Q: The target is thymidylate synthase from Methanocaldococcus jannaschii: MVLNINSFYKNCRGEFMRAVFIYHKNNQRMEKFYKNLLNEPDFCRICDDCYNCRGNWTFKNNVKNIVIEEVYEEFVDNPYDYLPELPEGDICIAQLHEDLLYELPLLLKEKGYKALIVPSETPHDLSLALRRDLKRVCSNYNIEFENPKPFCSLEKKEGNEYINKFIDYFKIGKPELEIEVENGLIKDVKVKISAPCGETYYIAKRLKGKAIDDLKEEIANAHHNYPCLASMEMDKELGDTILHKAGYIAFEVVEKALKK

The starting nanobody is: EVKLVESGGGLVQPGGSLRLSCAASGFMFDRNAMGWYRQTPGKQRDLVADITRAGEIEYGDSVKGRFTISRDNTKNTVYLQMNSLKPEDTAVYYCAANRMMWPHGFDYWGQGTQVTVSS

Predicted structure:
């Protein structure tokens, strides 16, 4: 008896995906990514007159966080003093001290995880050397690996079956919008995929009622007013700051949606 | 105290070979990516080769096929075998240990060794 994989994939309402976020205590960026998926009422507190632009949804039964103690030493003699036994899960999202992160793929393999996402929100979140090692080790274990820099640059990619499902299921990654225009004014903005920090909902709110001409200042102001925690530090690989890269993504997303 | 000490530089004719060594102490060598960089006066340091803690290797485009990086974790030493040397390989060669110190990155550098390729 053979299960029909295409039939299972087509029935997305019955699909269940488990994501595990693992990060150090006081990592505000990773905590925000996790809490975004909970969508509790106090997650976003930017607007005085909130109309719940995010809507009513939650992934609290699909996501877990593992908070690791802070590591102050440069080198960790025994990474397993910090790393717990992992729960069951399909995808891991991680930011950890390098010596802990180096061991993580083996733990993921032993528990049957299918993907590892290591976002970089600062130039220091993942060294280029460790990224190369993680990519090779994950490939050897048949674990999909991505290092989006920033996390909101994560998009679907051929060969990334489980990461593609993550984006579709949780509706986070590189943002996607649908924009309805009437008489040169933005009538409505629907968020199809949000940035993992939740900024895209705020941008969508700020655009409603605006003229489609000269939106660049409004998008820039929204990006700067939202607590996007991406670093303002120069990143040598990008030749720019990670915060600026996130802002350019926000511009690109709105412009793409307007062309439709 | 972190120390990286390069040796093996010198004067060599075009087409010749040199082997550089970098002895490391004062840190956990096997936890670091190690690399060789080179610099000519007035220019930025360029990557020549690096090798990760898991043994993944990258070379600069101008040295591929001619240079070989290796490491010996039991001796805390990284090597650069340079073959088919050209005058444009003339530079000061620096050993580097490349590690992201939590939560901020930090690089360690040696003082360099001169390689001169000329007839």
């Amino acid at each position: 008896m053979v299960l029909n994989i295409n039939s299972f994939y087509k029935n997305c309402r019955g699909e269940f995906m488990r994501a595990v976020f693992i990060y150090h205590k006081n990592n505000q960026r990773m905590e925000k990514f996790y809490k975004n998926l909970l969508n509790e009422p106090d997650f976003c507190r930017i607007c005085d007159d909130c109309y719940n632009c995010r809507g009513n949804w939650t992934f609290k039964n699909n996501v877990k966080n593992i908070v690791i103690e802070e590591v102050y030493e440069e080198f960790v003699d025994n990474p397993y003093d910090y790393l717990p036994e992992l729960p069951e899960g399909d995808i891991c999202i991680a930011q950890l001290h390098e010596d802990l992160l180096y061991e993580l793929p083996l733990l993921l393999k032993e528990k049957g995880y299918k993907a590892l996402i290591v976002p970089s929100e600062t130039p220091h979140d993942l060294s280029l050397a460790l990224r190369r090692d993680l990519k090779r080790v994950c490939s050897n274990y048949n674990i999909e690996f991505e290092n989006p820099k920033p996390f909101c640059s994560l998009e679907k990619k051929e060969g990334n079956e489980y990461i593609n499902k993550f984006i579709d299921y949780f509706k986070i990654g590189k943002p996607e919008l649908e924009i309805e225009v009437e008489n040169g004014l933005i009538k409505d903005v629907k968020v199809k995929i949000s940035a993992p920090c939740g900024e895209t909902y705020y941008i969508a709110k700020r655009l409603k009622g605006k003229a489609i001409d000269d939106l660049k200042e409004e998008i820039a102001n929204a990006h700067h007013n939202y607590p996007c925690l991406a670093s303002m530090e120069m990143d040598k690989e990008l030749g720019d700051t990670i915060l600026h890269k996130a802002g350019y993504i926000a511009f690109e997303v709105v412009e793409k949606a307007l062309k439709k | 105290e972190v120390k990286l000490v390069e040796s093996g530089g010198g004067l060599v004719q075009p087409g010749g070979s040199l082997r550089l060594s970098c002895a490391a102490s004062g840190f956990m060598f096997d936890r670091n990516a190690m690399g060789w960089y080179r610099q000519t006066p007035g220019k930025q340091r360029d990557l020549v080769a690096d090798i990760t803690r898991a043994g993944e290797i990258e070379y600069g485009d101008s040295v591929k096929g001619r240079f070989t990086i290796s490491r010996d974790n039991t001796k805390n030493t990284v090597y650069l075998q340079m073959n088919s040397l050209k005058p444009e390989d003339t530079a000061v060669y620096y050993c580097a240990a490349n590690r992201m110190m939590w939560p901020h990155g930090f690089d360690y550098w040696g003082q360099g060794t001169q390689v001169t390729v000329s007839s």

Where do they meet?

A: On target helices and loops. Numbering each chain sequentially, binder Arg31, Arg53 and Arg99 form salt bridges with target Asp99, while binder Asp50, Glu56 and Glu58 pair with target Arg132 or Arg136. All structures and outcomes here are computed predictions, untested by experiment.

Q: Is binding lower or higher after the nanobody mutations p.Ala33Met, p.Arg99Leu and p.His104Arg?

A: Much lower, by prediction. Binder Ala33 and His104 only graze the target, but Arg99 engages target Glu74, Phe75 and Asp99. Leucine cannot keep the salt bridge, a plausible cost, though the mutant has no reliable pose and no mutation is isolated. The start remains the parent sequence.

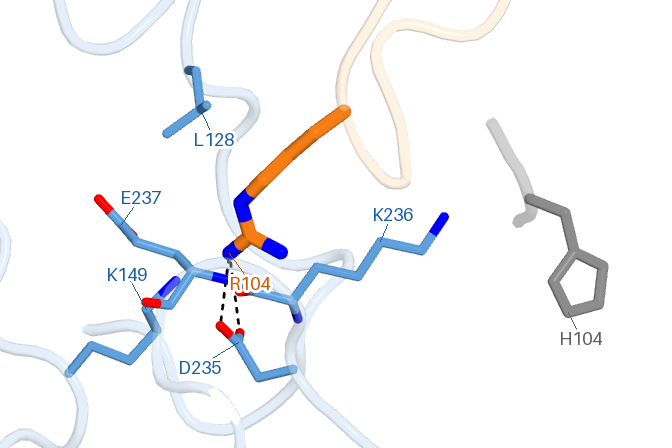
p.His104Arg near target Asp235, Lys236 and Glu237, with the old side chain overlaid in gray, the new one orange and target residues blue. Here and below, any dashes link polar atoms that lie close in one sampled model; some don't hold up in repeat predictions, and the text doesn't count them.

Q: Do p.Met28Gln, p.Thr52Glu, p.Met100Gln and p.Trp102Tyr bring stronger binding than the parent sequence's?

A: No, predicted binding weakens greatly, and the mutant cannot be placed with confidence. In the parent sequence, Met28 rests against target Phe75, Met100 against target Ser127, and Trp102 has no stable partner. Binder Thr52 hydrogen-bonds to target Asp133, which might repel a glutamate.

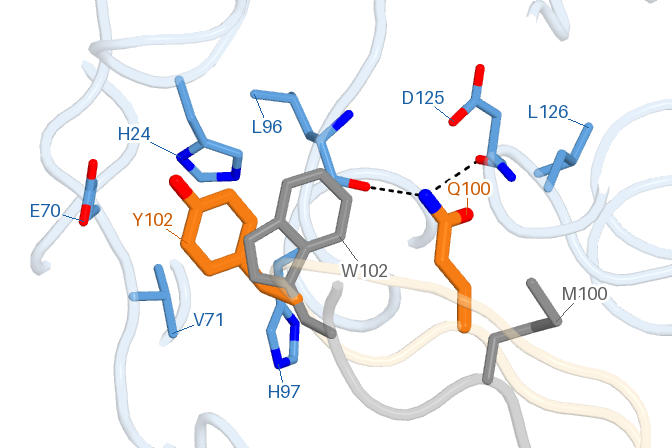
p.Met100Gln and p.Trp102Tyr, with target residues including His97, Asp125 and Leu126.

Q: Before I order p.Met28Arg, p.Glu56Gly, p.Trp102Met and p.Pro103Asn, do they hurt binding?

A: No, they are predicted to help greatly. Binder Arg28 keeps the contact with target Phe75 and, along with binder Arg31, gains a salt bridge to target Asp77. Where proline skimmed target His124, Asn103 meets target Leu128 and hydrogen-bonds to Asp235. Binder Met102 makes only faint contact, and Gly56 gives up the bridge to target Arg136. The gains presumably outweigh the losses, though no single mutation can take credit. This becomes the parent sequence.

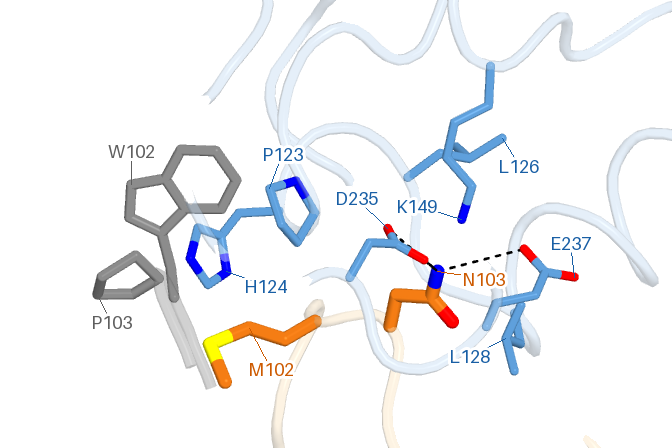
p.Pro103Asn and p.Trp102Met, with target residues including His124, Leu128 and Asp235.

Q: True or false: p.Ile57Glu with p.Met101His would cost some binding.

A: False; predicted binding is retained. Binder residue 57 brushes target Arg132 either way. Met101 lies against target His97 and Glu98, whereas histidine reaches Glu74, Phe75 and Glu98, adding hydrogen bonds. These bring no clear benefit, so the parent sequence stays.

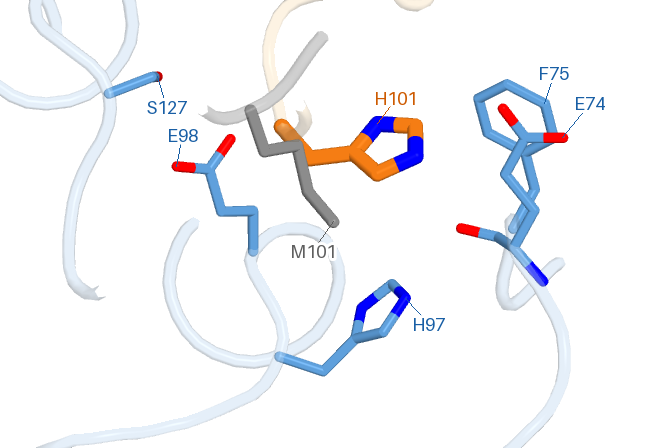
p.Met101His, with target Glu74, Phe75, His97 and Glu98.

Q: Consider p.Asn32Tyr with p.Ile57Thr. Do they raise, lower or preserve binding?

A: They preserve it in the model, although the pose shifts. Binder Asn32 has no steady partner, tyrosine only grazes target Phe75, and residue 57 stays peripheral. Neither mutation is kept.

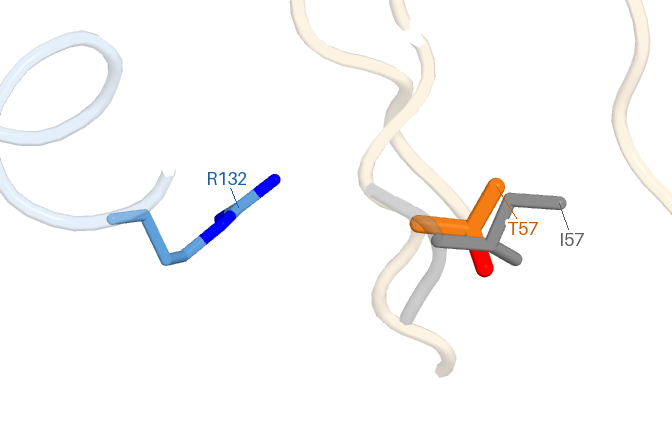
p.Ile57Thr beside target Arg132.

Q: What's the effect of p.Thr52Asp with p.Met101Tyr?

A: Negative, and strongly so in the prediction, with no trustworthy pose. Binder Thr52 again trades its hydrogen-bonding hydroxyl for an acid beside target Asp133, suggesting repulsion. Tyrosine might also crowd the space Met101 occupies by target His97 and Glu98.

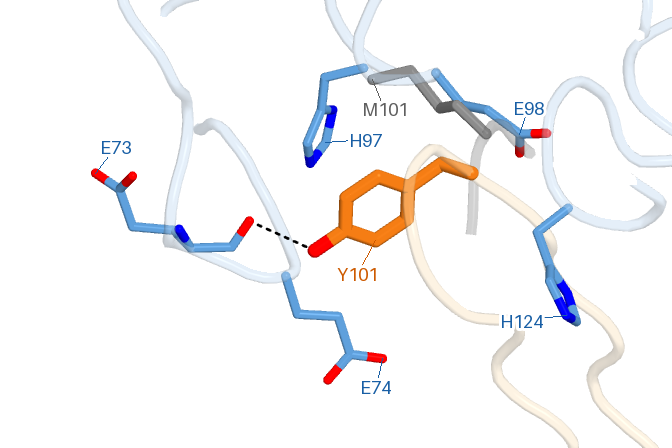
p.Met101Tyr, with target residues including Glu74, His97 and Glu98.

Q: Is binding lower or higher after p.Gly56Asp and p.Ile57Ser?

A: Higher, by prediction. Where glycine made little contact, binder Asp56 forms salt bridges with target Arg132 and Arg136, plus a backbone hydrogen bond to Arg132. Binder Ser57 remains marginal, so charge pairing is the likelier explanation, though the two are not separated. Both enter the parent sequence.

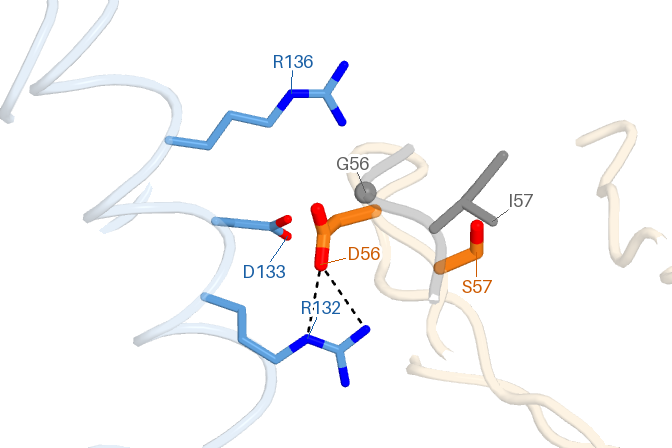
p.Gly56Asp and p.Ile57Ser, with target Arg132, Asp133 and Arg136.

Q: Does p.Ala54Lys bring stronger binding than the parent sequence's?

A: No, modelled binding weakens sharply, leaving no dependable pose. Binder Ala54 nestles against target Tyr102 and Asp133, its backbone hydrogen-bonded to the latter. Lysine probably cannot fit, despite the nearby negative charge.

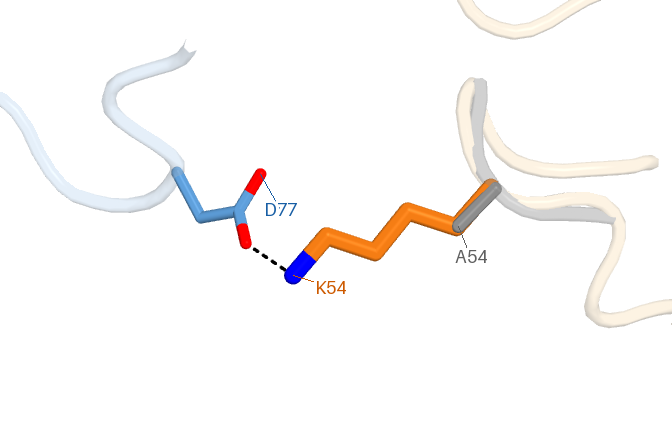
p.Ala54Lys, with target Asp77.

Q: Before p.Met100Asp goes on the order sheet, does it hurt binding?

A: No, it is predicted to be essentially neutral. Binder Met100 has no consistent contact in this parent sequence. Aspartate sits near the like-charged target Glu98, apparently without net penalty. It is not carried forward.

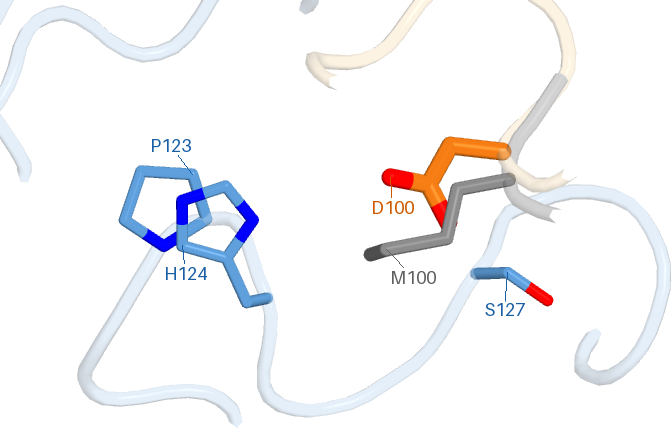
p.Met100Asp, with target Pro123, His124 and Ser127.

Q: True or false: p.His104Arg alone would cost some binding.

A: False; computed binding is retained, and the parent sequence stands. Histidine skims target Lys236, and arginine skims that and His124. This suggests the first mutant suffered from its other mutations, although its background differed.

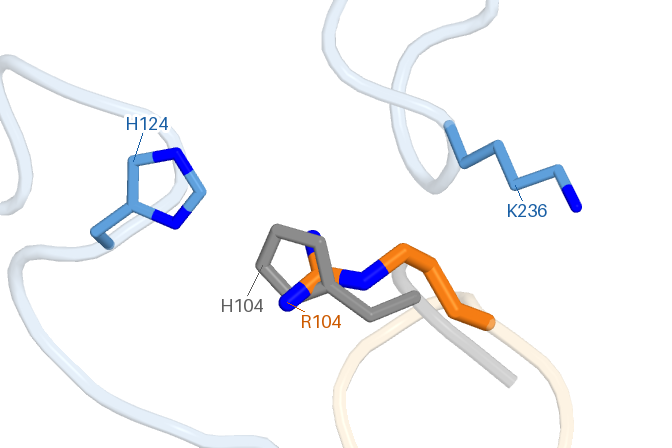
p.His104Arg, with target His124 and Lys236.

Q: Consider p.Ala54Gly. Does it raise, lower or preserve binding?

A: It raises predicted binding. Glycine loses alanine's packing against target Tyr102 and Asp133, but keeps the backbone hydrogen bond to Asp133 and adds one to Arg136. Taken with the lysine result, this suggests a tight spot where the backbone needs to approach closely. Gly54 joins the parent sequence.

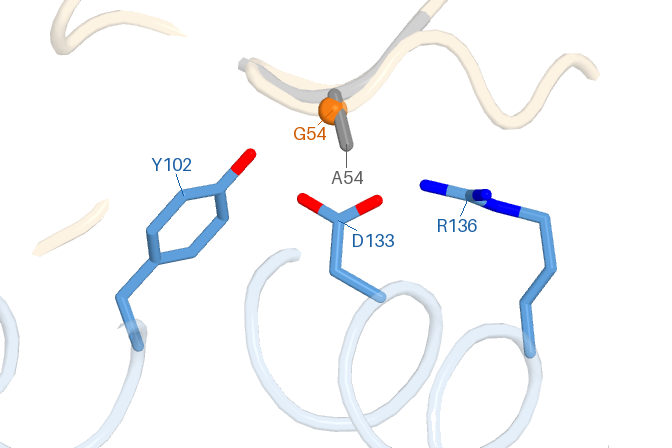
p.Ala54Gly, with target Tyr102, Asp133 and Arg136.

Q: What's the effect of p.Arg28Ile?

A: Negative, the model says. Isoleucine still leans on target Phe75 but cannot form the salt bridge to Asp77, so charge appears to matter beyond packing. Binder Arg28 stays.

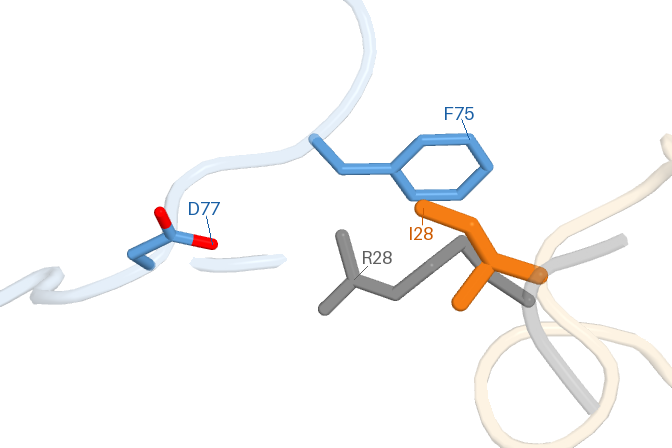
p.Arg28Ile, with target Phe75 and Asp77.

Q: Is binding lower or higher after p.Glu58Asp?

A: Neither; it is predicted to be essentially the same. Glutamate lies along target Arg132 and forms a salt bridge, while the shorter aspartate scarcely reaches it. Binder Asp50 and Asp56 may satisfy that arginine already. The parent sequence is unchanged.

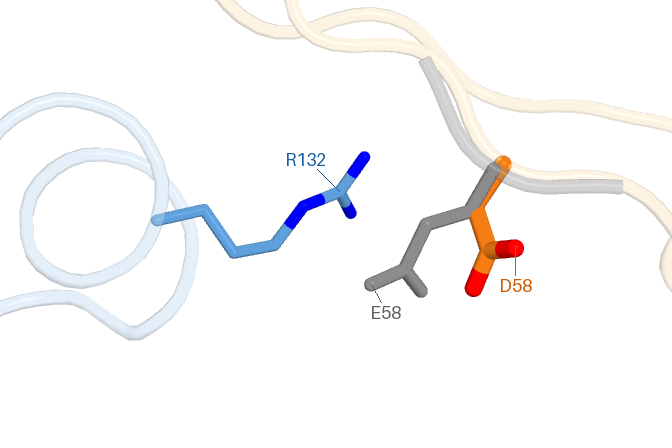
p.Glu58Asp beside target Arg132.

Q: Do p.Asp56Glu and p.Met101Thr bring stronger binding?

A: No; expected binding matches the parent sequence. Binder residue 56 moves its salt bridge from target Arg132 to Arg136, seemingly an even trade. Binder Thr101 contacts target Glu98, whereas methionine here has no stable partner. Neither mutation is kept.

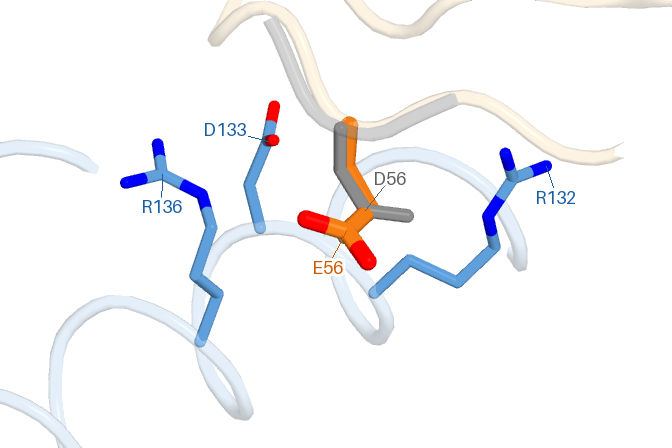
p.Asp56Glu, with target Arg132, Asp133 and Arg136.

Q: Which design ranks best overall?

A: The one carrying p.Met28Arg, p.Ala54Gly, p.Glu56Asp, p.Ile57Ser, p.Trp102Met and p.Pro103Asn relative to the start. It is predicted to bind far better, with a confidently modelled interface.

Its sequence is: EVKLVESGGGLVQPGGSLRLSCAASGFRFDRNAMGWYRQTPGKQRDLVADITRGGDSEYGDSVKGRFTISRDNTKNTVYLQMNSLKPEDTAVYYCAANRMMMNHGFDYWGQGTQVTVSS

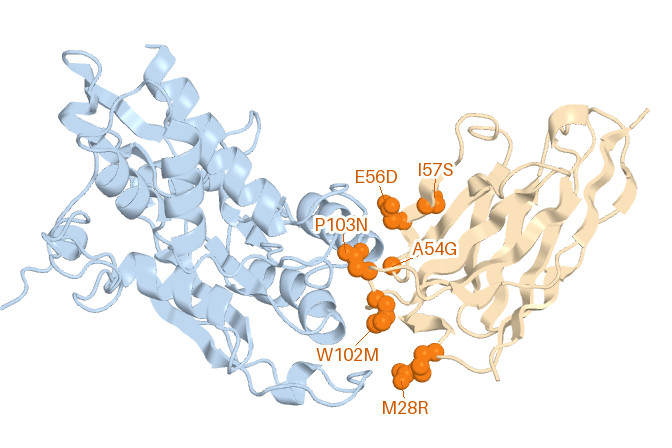
The final complex, with the target pale blue, the binder pale orange and side chains differing from the start as orange spheres.

Q: What does this target want from a binder?

A: The predictions favor matching two oppositely charged patches. Binder arginines at 28, 31, 53 and 99 pair with target Glu74, Asp77 or Asp99 while resting against Phe75 or Tyr102. Binder acids at 50, 56 and 58 face target Arg132 and Arg136, with either acid tolerated at 56 and 58. Between the patches, binder Thr52 and a tiny residue at 54, preferably glycine, hydrogen-bond to target Asp133.

Binder positions 32, 57, 100, 101 and 104 tolerate some variation, and extra contacts there need not help. The predictions disfavor bulk at 54 and losing the charge at 28. Less certainly, because other mutations accompany them, they also disfavor acids at 52 and removing Arg99.